# Antibody substitutions against glycine cleavage system H protein

The target was the glycine cleavage system H protein of Mesomycoplasma dispar.

Target sequence: MQKVANFMIIEQNNEIFTVYLTAELQDDLGTIGFLKFINKKKFEKNEIFAKIEASKTVFSLKTPLKCEVIEFNEAALKNPKILNSHNPEENWLFKAKKIDQIEFDALEDF

Starting antibody Fv, numbered sequentially along each chain: VH: EVQLQQPGPVLVKPGPSVKISCKASGFISNVIAFHWVKQSHGKSLEWIGLVTPQDREAYYNQQFKGKATLTVDTSSSTAYMDLNSLTSEDSAVYYCTRPNSSGRGTTVWGTGTTVTVSS VL: QIVLTQSPALMAASPGEKVTITCSVSSSTDSSDFHWYQQKSETSPKPWIYGTSNLTSGVPVRFSGSGSGTSYSLTISSMEAEDAATYYCQQTFSYPRTFGGGTKLEIK

This is the structural model for those sequences.
Amino acid sequence: MQKVANFMIIEQNNEIFTVYLTAELQDDLGTIGFLKFINKKKFEKNEIFAKIEASKTVFSLKTPLKCEVIEFNEAALKNPKILNSHNPEENWLFKAKKIDQIEFDALEDF
Amino acid sequence: EVQLQQPGPVLVKPGPSVKISCKASGFISNVIAFHWVKQSHGKSLEWIGLVTPQDREAYYNQQFKGKATLTVDTSSSTAYMDLNSLTSEDSAVYYCTRPNSSGRGTTVWGTGTTVTVSS
Amino acid sequence: QIVLTQSPALMAASPGEKVTITCSVSSSTDSSDFHWYQQKSETSPKPWIYGTSNLTSGVPVRFSGSGSGTSYSLTISSMEAEDAATYYCQQTFSYPRTFGGGTKLEIK
Repeated sequence: MQKVANFMIIEQNNEIFTVYLTAELQDDLGTIGFLKFINKKKFEKNEIFAKIEASKTVFSLKTPLKCEVIEFNEAALKNPKILNSHNPEENWLFKAKKIDQIEFDALEDF
Repeated sequence: EVQLQQPGPVLVKPGPSVKISCKASGFISNVIAFHWVKQSHGKSLEWIGLVTPQDREAYYNQQFKGKATLTVDTSSSTAYMDLNSLTSEDSAVYYCTRPNSSGRGTTVWGTGTTVTVSS
Repeated sequence: QIVLTQSPALMAASPGEKVTITCSVSSSTDSSDFHWYQQKSETSPKPWIYGTSNLTSGVPVRFSGSGSGTSYSLTISSMEAEDAATYYCQQTFSYPRTFGGGTKLEIK
């Protein structure tokens, strides 16, 4: 089940949510050269969780919903350009839990 | 094609400030960022910074922090640059630019504004 | 910040000659983030080559670009009078964005 918010795709598989950039945002950013994740696990709705420097702009990524991060994509810290890929095995931002199902279900379908 | 319109030449005195507009016109998609570039003596090109319409956040080249202030009015698709404390070293051509949304990596350049700071 | 050094600063070429302009970069950059601009007097710079080797729409095929890492070049296979201009390299890999000092190319 995939929803879209804050220029990101949120994919639910059971209780685990995986977050990706939309193809539109990947294109609008251009080549991503620097990525920093904010060093915490619990985020409020619309809280900045990452900062990006890319060829077209600098951009702050904000969580679409309150969540608890299980895992950030550490490979993207070493090679930020993988976030421009279309391969979902490598272009994910983070995996999370504790997202309110009612709030998730109310998001726009992808 | 999207155009970026800037005012014509401006003659200003040392000391005060000047505000230069950059209006996006034509049929456009989202503008992810407006960038500003200074060209001194018709040769040197220096990146000043950018402003993002989504968050209205500005990011500056360190050499221009305190000299330039970048803002955007999203309702009119217009970016602005304020140059303060003008000296003759600020005399230059100033361009606004923006990336194309098509993913090709090209940029759109504004018409340029020549600022002349008189003594 | 990344420094771009263009060479030569000034050159002239006769019609039909091959022209090569170089740009050295102070630290390695991604080739997708390296670009060339053409500027003629009294006008804004025009995107000419993007991502090292991709010609902007309308750029004659006699132009080409190449390079990687810290060394990049723009080549004109056969000089024409309309190619007389100043050429700038630019990197967009890191902030601040930086440009080379320019190469003024004259027709002889």

The structures and binding effects described here, however plausible, were computed and never measured.

## Step 1: VH A33P and S102G

VH A33, in CDR-H1, lay at the edge of contact with target K56 and T57, while VH S102, in CDR-H3, grazed target D27. Against the starting design, the variant with proline and glycine at these positions won on predicted affinity and became the baseline.

VH P33 rested against target K56 and T57, and the VH G102 backbone hydrogen-bonded to K56. Nearby, VH S29 gained a hydrogen bond to target D28 and VH V31 met target F7 and L25, although VH I32 left target T57 and F59. Proline restricts a backbone and glycine frees it, so together they may have fitted the loops around target K56. Neither substitution was tested alone.

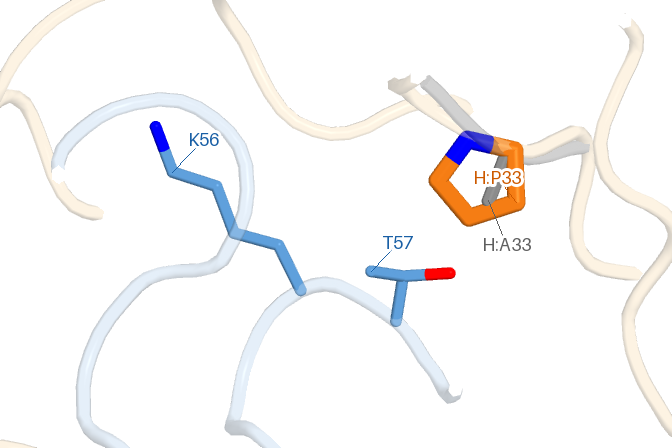
VH A33P beside target K56 and T57, with the old side chain in gray, the new one in orange and target residues in blue. Throughout, dashed lines are the polar contacts of just the one model drawn; the text counts only contacts that most of the models share.

## Step 2: VH P99D and G102I

Both CDR-H3 residues engaged target K56, VH P99 by packing and VH G102 through its backbone. According to the model, replacing them with aspartate and isoleucine likely diminished binding greatly, and the baseline stayed.

Both new residues only brushed target K56, and the aspartate formed no salt bridge with it. The loop's shape probably mattered more than a complementary charge, though either substitution could have been responsible.

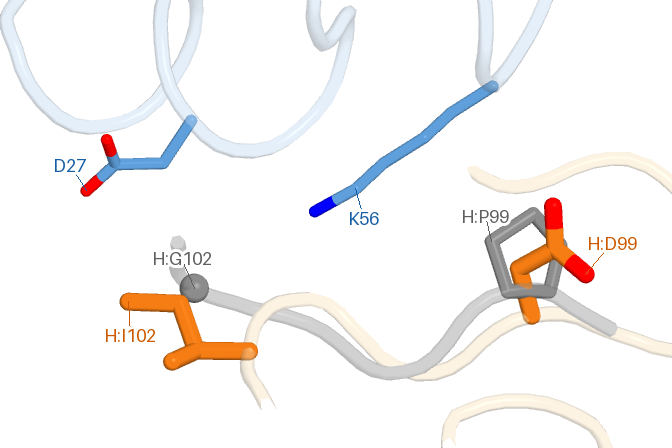
VH P99D and G102I with target D27 and K56.

## Step 3: VH S29D and P99K

VH S29 hydrogen-bonded to target D28, and VH P99 lay against target K56. The predicted consequence of aspartate and lysine here was a large loss in binding, so both were dropped.

The variant could not be placed reliably on the target, leaving its contacts unknown. Each substitution put a charge near a like charge, making repulsion plausible, and losing proline may also have reshaped CDR-H3.

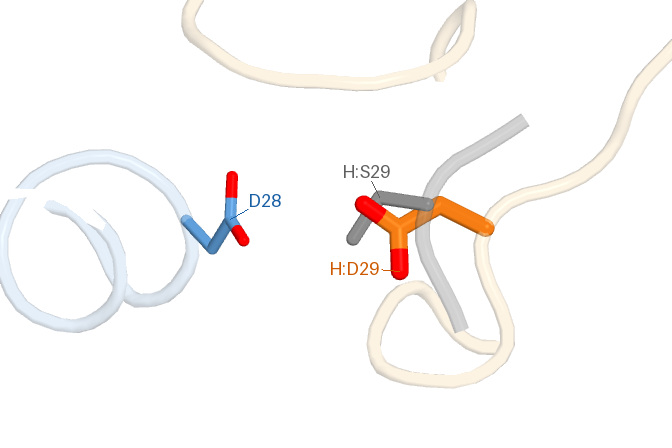
VH S29D with target D28.

## Step 4: VH Y59R and P99S

In this baseline, VH Y59 of CDR-H2 covered target V58 and hydrogen-bonded to target E53, while VH P99 contacted target K56. The variant with arginine and serine lost heavily on predicted affinity and was set aside.

No dependable binding arrangement emerged. Removal of the aromatic ring, the proline constraint or both could have explained the result.

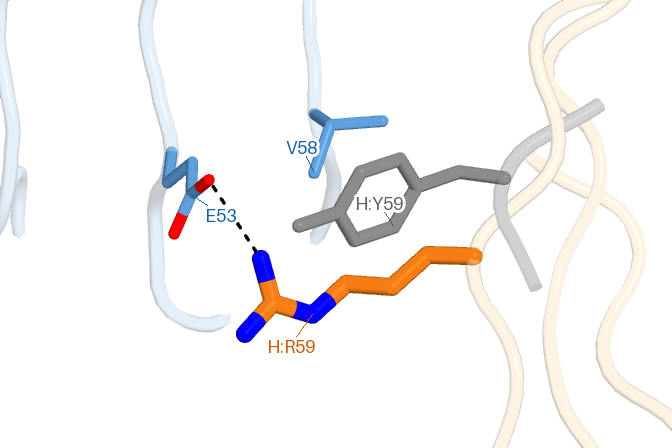
VH Y59R with target E53 and V58.

## Step 5: VH D55E

VH D55, in CDR-H2, formed a salt bridge with K62 on a target strand. The model indicated that lengthening it to glutamate likely weakened binding, and aspartate was retained.

VH E55 hydrogen-bonded to the backbone of target S60 in place of the salt bridge. VL R97 regained contacts with target A54 and S55, apparently without compensating. Since the charge was unchanged, side-chain length probably determined how well this acid met the lysine.

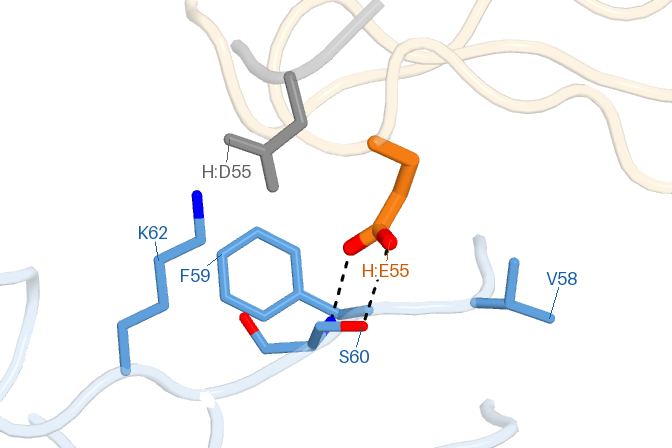
VH D55E with target V58, F59, S60 and K62.

## Step 6: VH G103K

VH G103, in CDR-H3, made only marginal contact with D27 on a target helix. For complex formation, substituting lysine brought a predicted gain, and this variant became the baseline.

VH K103 lay along target D27 and formed a salt bridge with it. The VH G102 backbone also gained a hydrogen bond to target D28, while VH S29 lost its own. The long, positive side chain likely helped by reaching an acid that glycine had left largely unengaged.

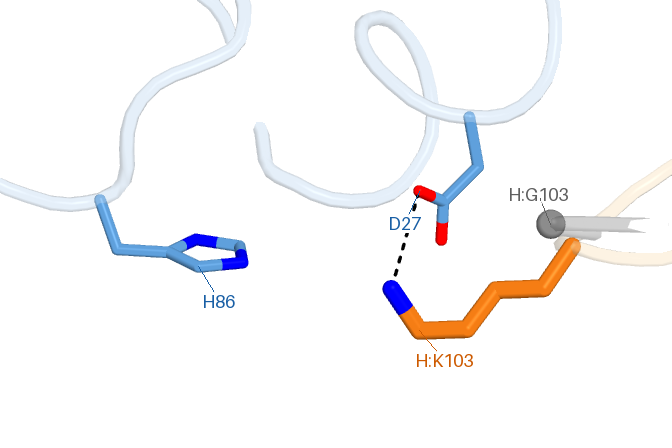
VH G103K with target D27 and H86.

## Step 7: VH I32R

VH I32, in CDR-H1, sat against the neighboring acid, target D28. Compared with the baseline, the arginine variant lost on predicted affinity and was not kept.

VH R32 preserved that contact and added a salt bridge to D28. However, VH P33 stopped packing against target K56, and the backbone bond from VH G102 to target D28 disappeared. Accommodating arginine seemingly cost more in the surrounding fit than the charge pair returned.

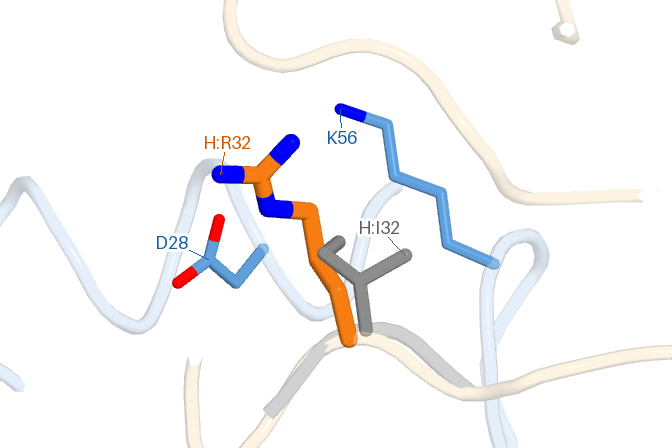
VH I32R with target D28 and K56.

## Step 8: VH N30I and P53L

Neither VH N30 in CDR-H1 nor VH P53 in CDR-H2 touched the target consistently. By the model's account, isoleucine and leucine at these positions likely enhanced binding, and both entered the baseline.

VH I30 settled against F7 in a target loop, whereas VH L53 still had no lasting contact. VH V31 gained a backbone hydrogen bond to target T57, and VH I32 reached target K56. Covering the phenylalanine with a nonpolar side chain was a plausible benefit, but the substitution at VH 53 could have contributed indirectly.

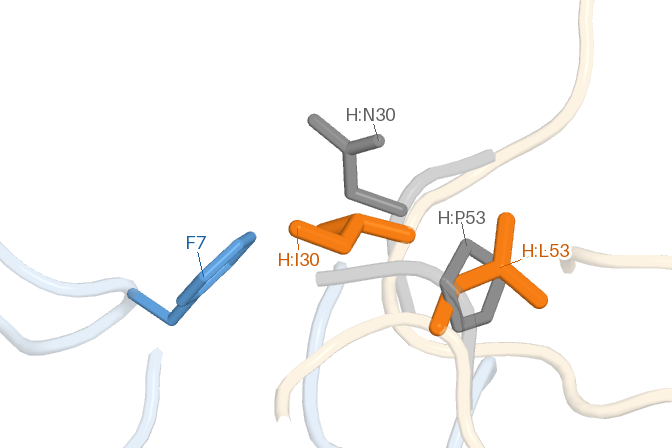
VH N30I and P53L with target F7.

## Step 9: VH I30T

VH I30, which leaned on target F7, was replaced by the smaller, more polar threonine. This made essentially no difference to predicted binding, and isoleucine stayed.

VH T30 only skimmed target F7. The contacts just gained by VH V31 and I32 were lost, while VH Q54 packed against target S60. Close packing from VH 30 therefore seemed dispensable, a caution against crediting isoleucine alone for step 8.

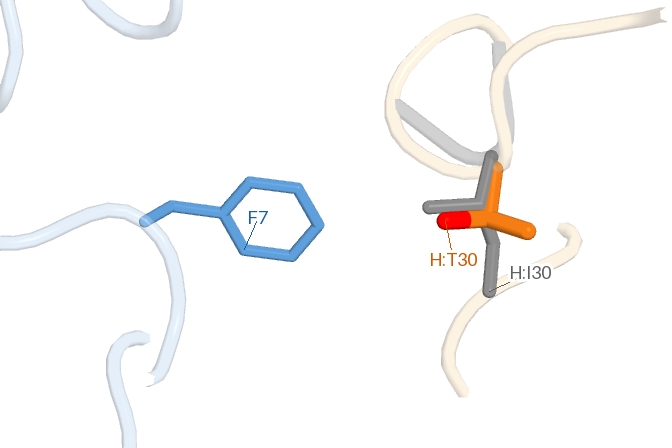
VH I30T with target F7.

## Step 10: VL R97W

VL R97, in CDR-L3, hydrogen-bonded to the backbones of target A54 and S55 and lay against S55. The tryptophan variant roughly tied with the baseline on predicted affinity and was not adopted.

VL W97 kept only the bond to the S55 backbone. Elsewhere, VH E57 formed a salt bridge with target K51, VL D33 hydrogen-bonded to target S55, and VH Q54 met target S60. These additions may have offset the losses.

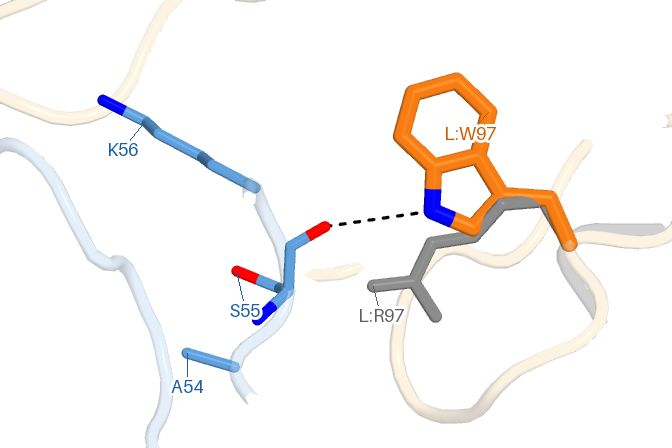
VL R97W with target A54, S55 and K56.

## Step 11: VH P33K and P99L

Both VH prolines contacted target K56, and VH P33 also touched target T57. The calculations suggested that lysine and leucine in their places sharply diminished binding, so the prolines remained.

The antibody adopted a different pose. VH K33 contacted target E24 and formed a salt bridge with target D28, while VH L99 lay against target A23, E24 and D27. These contacts were apparently a poor exchange for the original fit around K56.

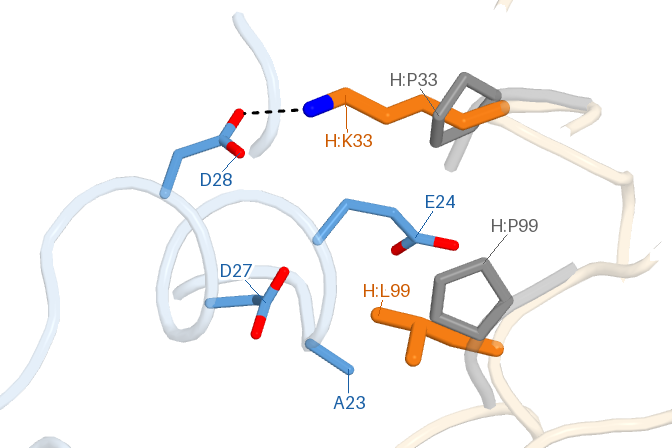
VH P33K and P99L with target A23, E24, D27 and D28, the old binder superimposed on the new pose.

## Step 12: VL Y95L

VL Y95, in CDR-L3, packed against target E53 and V58 and hydrogen-bonded to the backbones of target A54 and T57. Substituting leucine had little consequence for predicted binding, and the baseline was unchanged.

VL L95 lacked those hydrogen bonds and scarcely reached E53 and V58. VL T92 gained contact with target S55, and VH Q54 with target S60. The contacts did not readily explain why so much could be given up so cheaply.

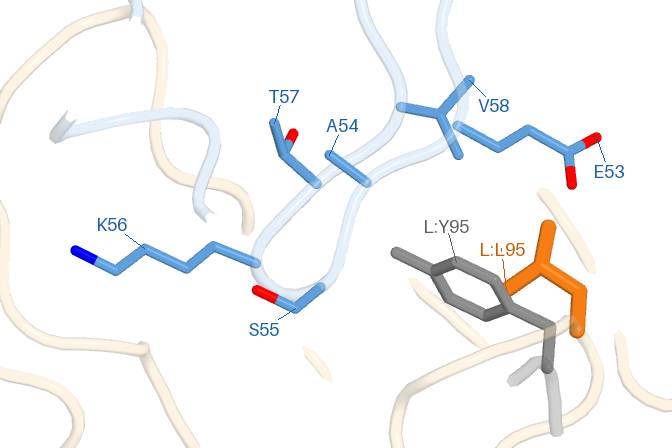
VL Y95L with the target segment from E53 to V58.

## Step 13: VH Y59H

VH Y59 now had target V58 as its steady partner. Against the baseline, the histidine variant came out about level on computed affinity, and tyrosine was kept.

VH H59 maintained the contact with V58, suggesting that a smaller ring sufficed. Arginine in step 4 had come with a proline substitution, so a strict need for a ring remained unproven.

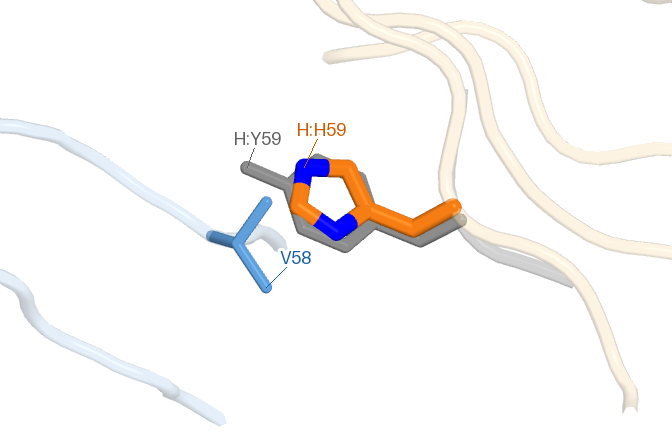
VH Y59H with target V58.

## Step 14: VH P33R and D55T

VH P33 rested on target K56 and T57, and VH D55 paired with target K62. From the modelling, arginine and threonine here likely weakened binding severely, and neither was carried forward.

The complex was too uncertain for its contacts to be read. Arginine may have crowded the space that proline fitted, while threonine removed the charge needed for the salt bridge. Their effects could not be separated.

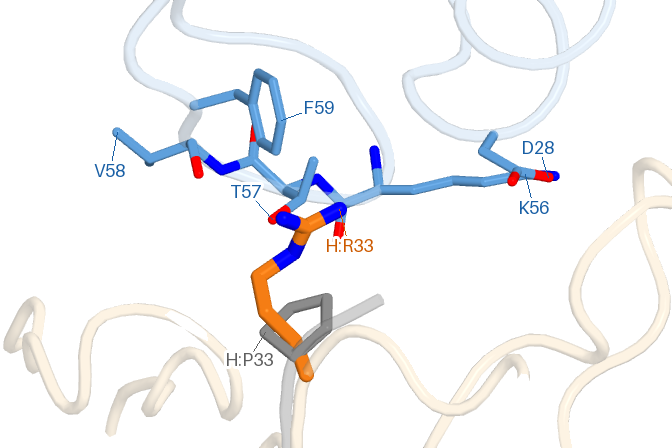
VH P33R with target D28, K56, T57, V58 and F59, the variant superimposed on the earlier design's pose.

## Step 15: VH I32L and VL S32N

VH I32 contacted target D28 and K56, while VL S32, in CDR-L1, hydrogen-bonded to T31 in a target loop. The predicted effect of leucine and asparagine on complex formation was negligible, and the baseline stood.

VH L32 kept the same partners, but VL N32 only grazed target T31. VL D33 gained a hydrogen bond to target S55, and VH Q54 met target S60. Unlike arginine, a similarly sized aliphatic residue appeared to fit at VH 32.

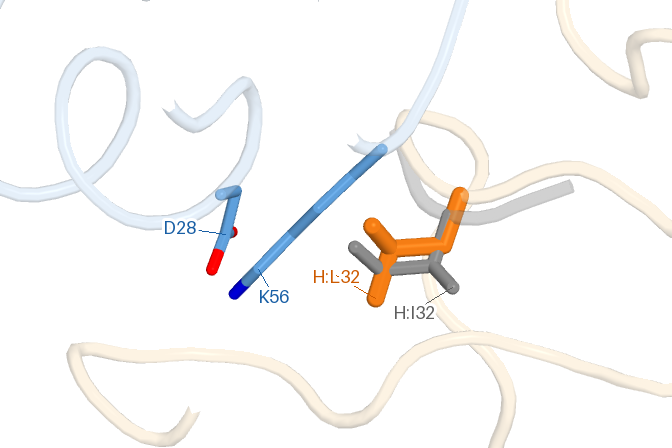
VH I32L with target D28 and K56.

## Step 16: VH N100T and VL T92S

VH N100, in CDR-H3, hydrogen-bonded through its backbone to target K56, and VL T92, in CDR-L3, lightly touched target S55. The double variant about matched the baseline on predicted affinity and was not taken further.

VH T100 preserved the bond, probably because it did not involve the side chain, and VL S92 remained peripheral. VH I32 lost contact with target K56, and VH K103 lost its salt bridge to target D27. Why those losses carried no clear penalty was not evident.

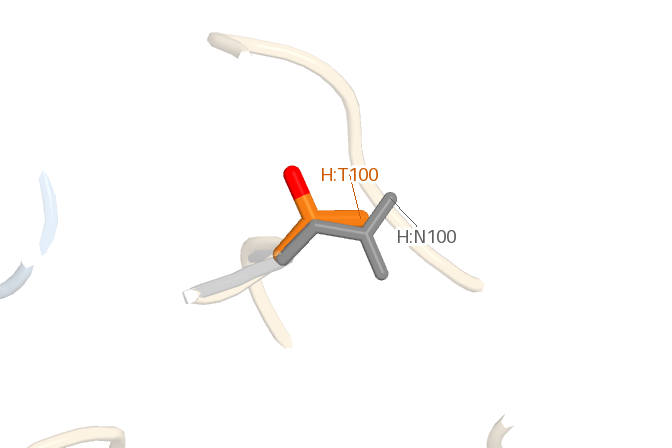
VH N100T, with no target residue near enough to be drawn.

## Step 17: VL S32A

VL S32 hydrogen-bonded to target T31, and substituting alanine removed its hydroxyl group. According to the model, this likely had no appreciable effect on binding, and serine stayed.

VL A32 made only slight contact with T31, while VH Q54 again met target S60. Together with step 15, this suggested that the serine's hydrogen bond contributed little.

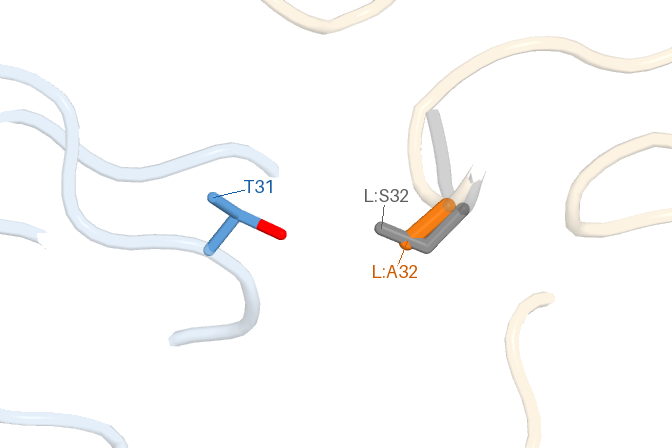
VL S32A with target T31.

## The final design and what the predictions favored

The best design was the baseline established in step 8, carrying VH N30I, A33P, P53L, S102G and G103K with an unchanged VL. Its predicted binding was far better than that of the starting antibody, and its interface was modelled with confidence.

Final sequences: VH: EVQLQQPGPVLVKPGPSVKISCKASGFISIVIPFHWVKQSHGKSLEWIGLVTLQDREAYYNQQFKGKATLTVDTSSSTAYMDLNSLTSEDSAVYYCTRPNSGKRGTTVWGTGTTVTVSS VL: QIVLTQSPALMAASPGEKVTITCSVSSSTDSSDFHWYQQKSETSPKPWIYGTSNLTSGVPVRFSGSGSGTSYSLTISSMEAEDAATYYCQQTFSYPRTFGGGTKLEIK

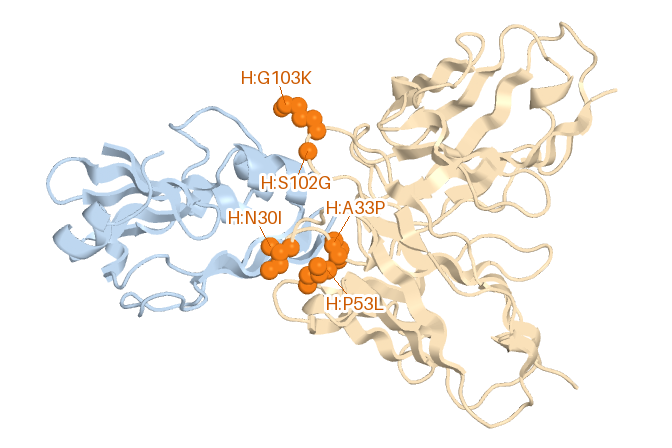
The whole final complex, with the target in pale blue, the binder in pale orange and side chains that differ from the start as orange spheres.

Above all, the predictions favored VH loops fitted closely around target K56 and T57. Prolines at VH 33 and 99 supplied packing, and glycine at VH 102 joined the backbones of VH N100 and R104 in hydrogen bonding to K56. On either side, they favored charges with suitable reach: lysine at VH 103 for target D27, and aspartate over glutamate at VH 55 for target K62.

The preferred design also set nonpolar VH V31 against target F7, L25 and F59, an aliphatic residue at VH 32 against target D28 and K56, and a ring at VH 59 against target V58. VH I30 and L53 were favored as a pair, though threonine served about equally at VH 30. VH 100 and VL 32, 92, 95 and 97 tolerated the substitutions tried.

The predictions argued against arginine at VH 32, despite its salt bridge, and most strongly against variants that replaced VH P33 or P99, although those prolines were only ever replaced alongside another substitution. An added charge pair appeared worthwhile only when the fit around target K56 was preserved.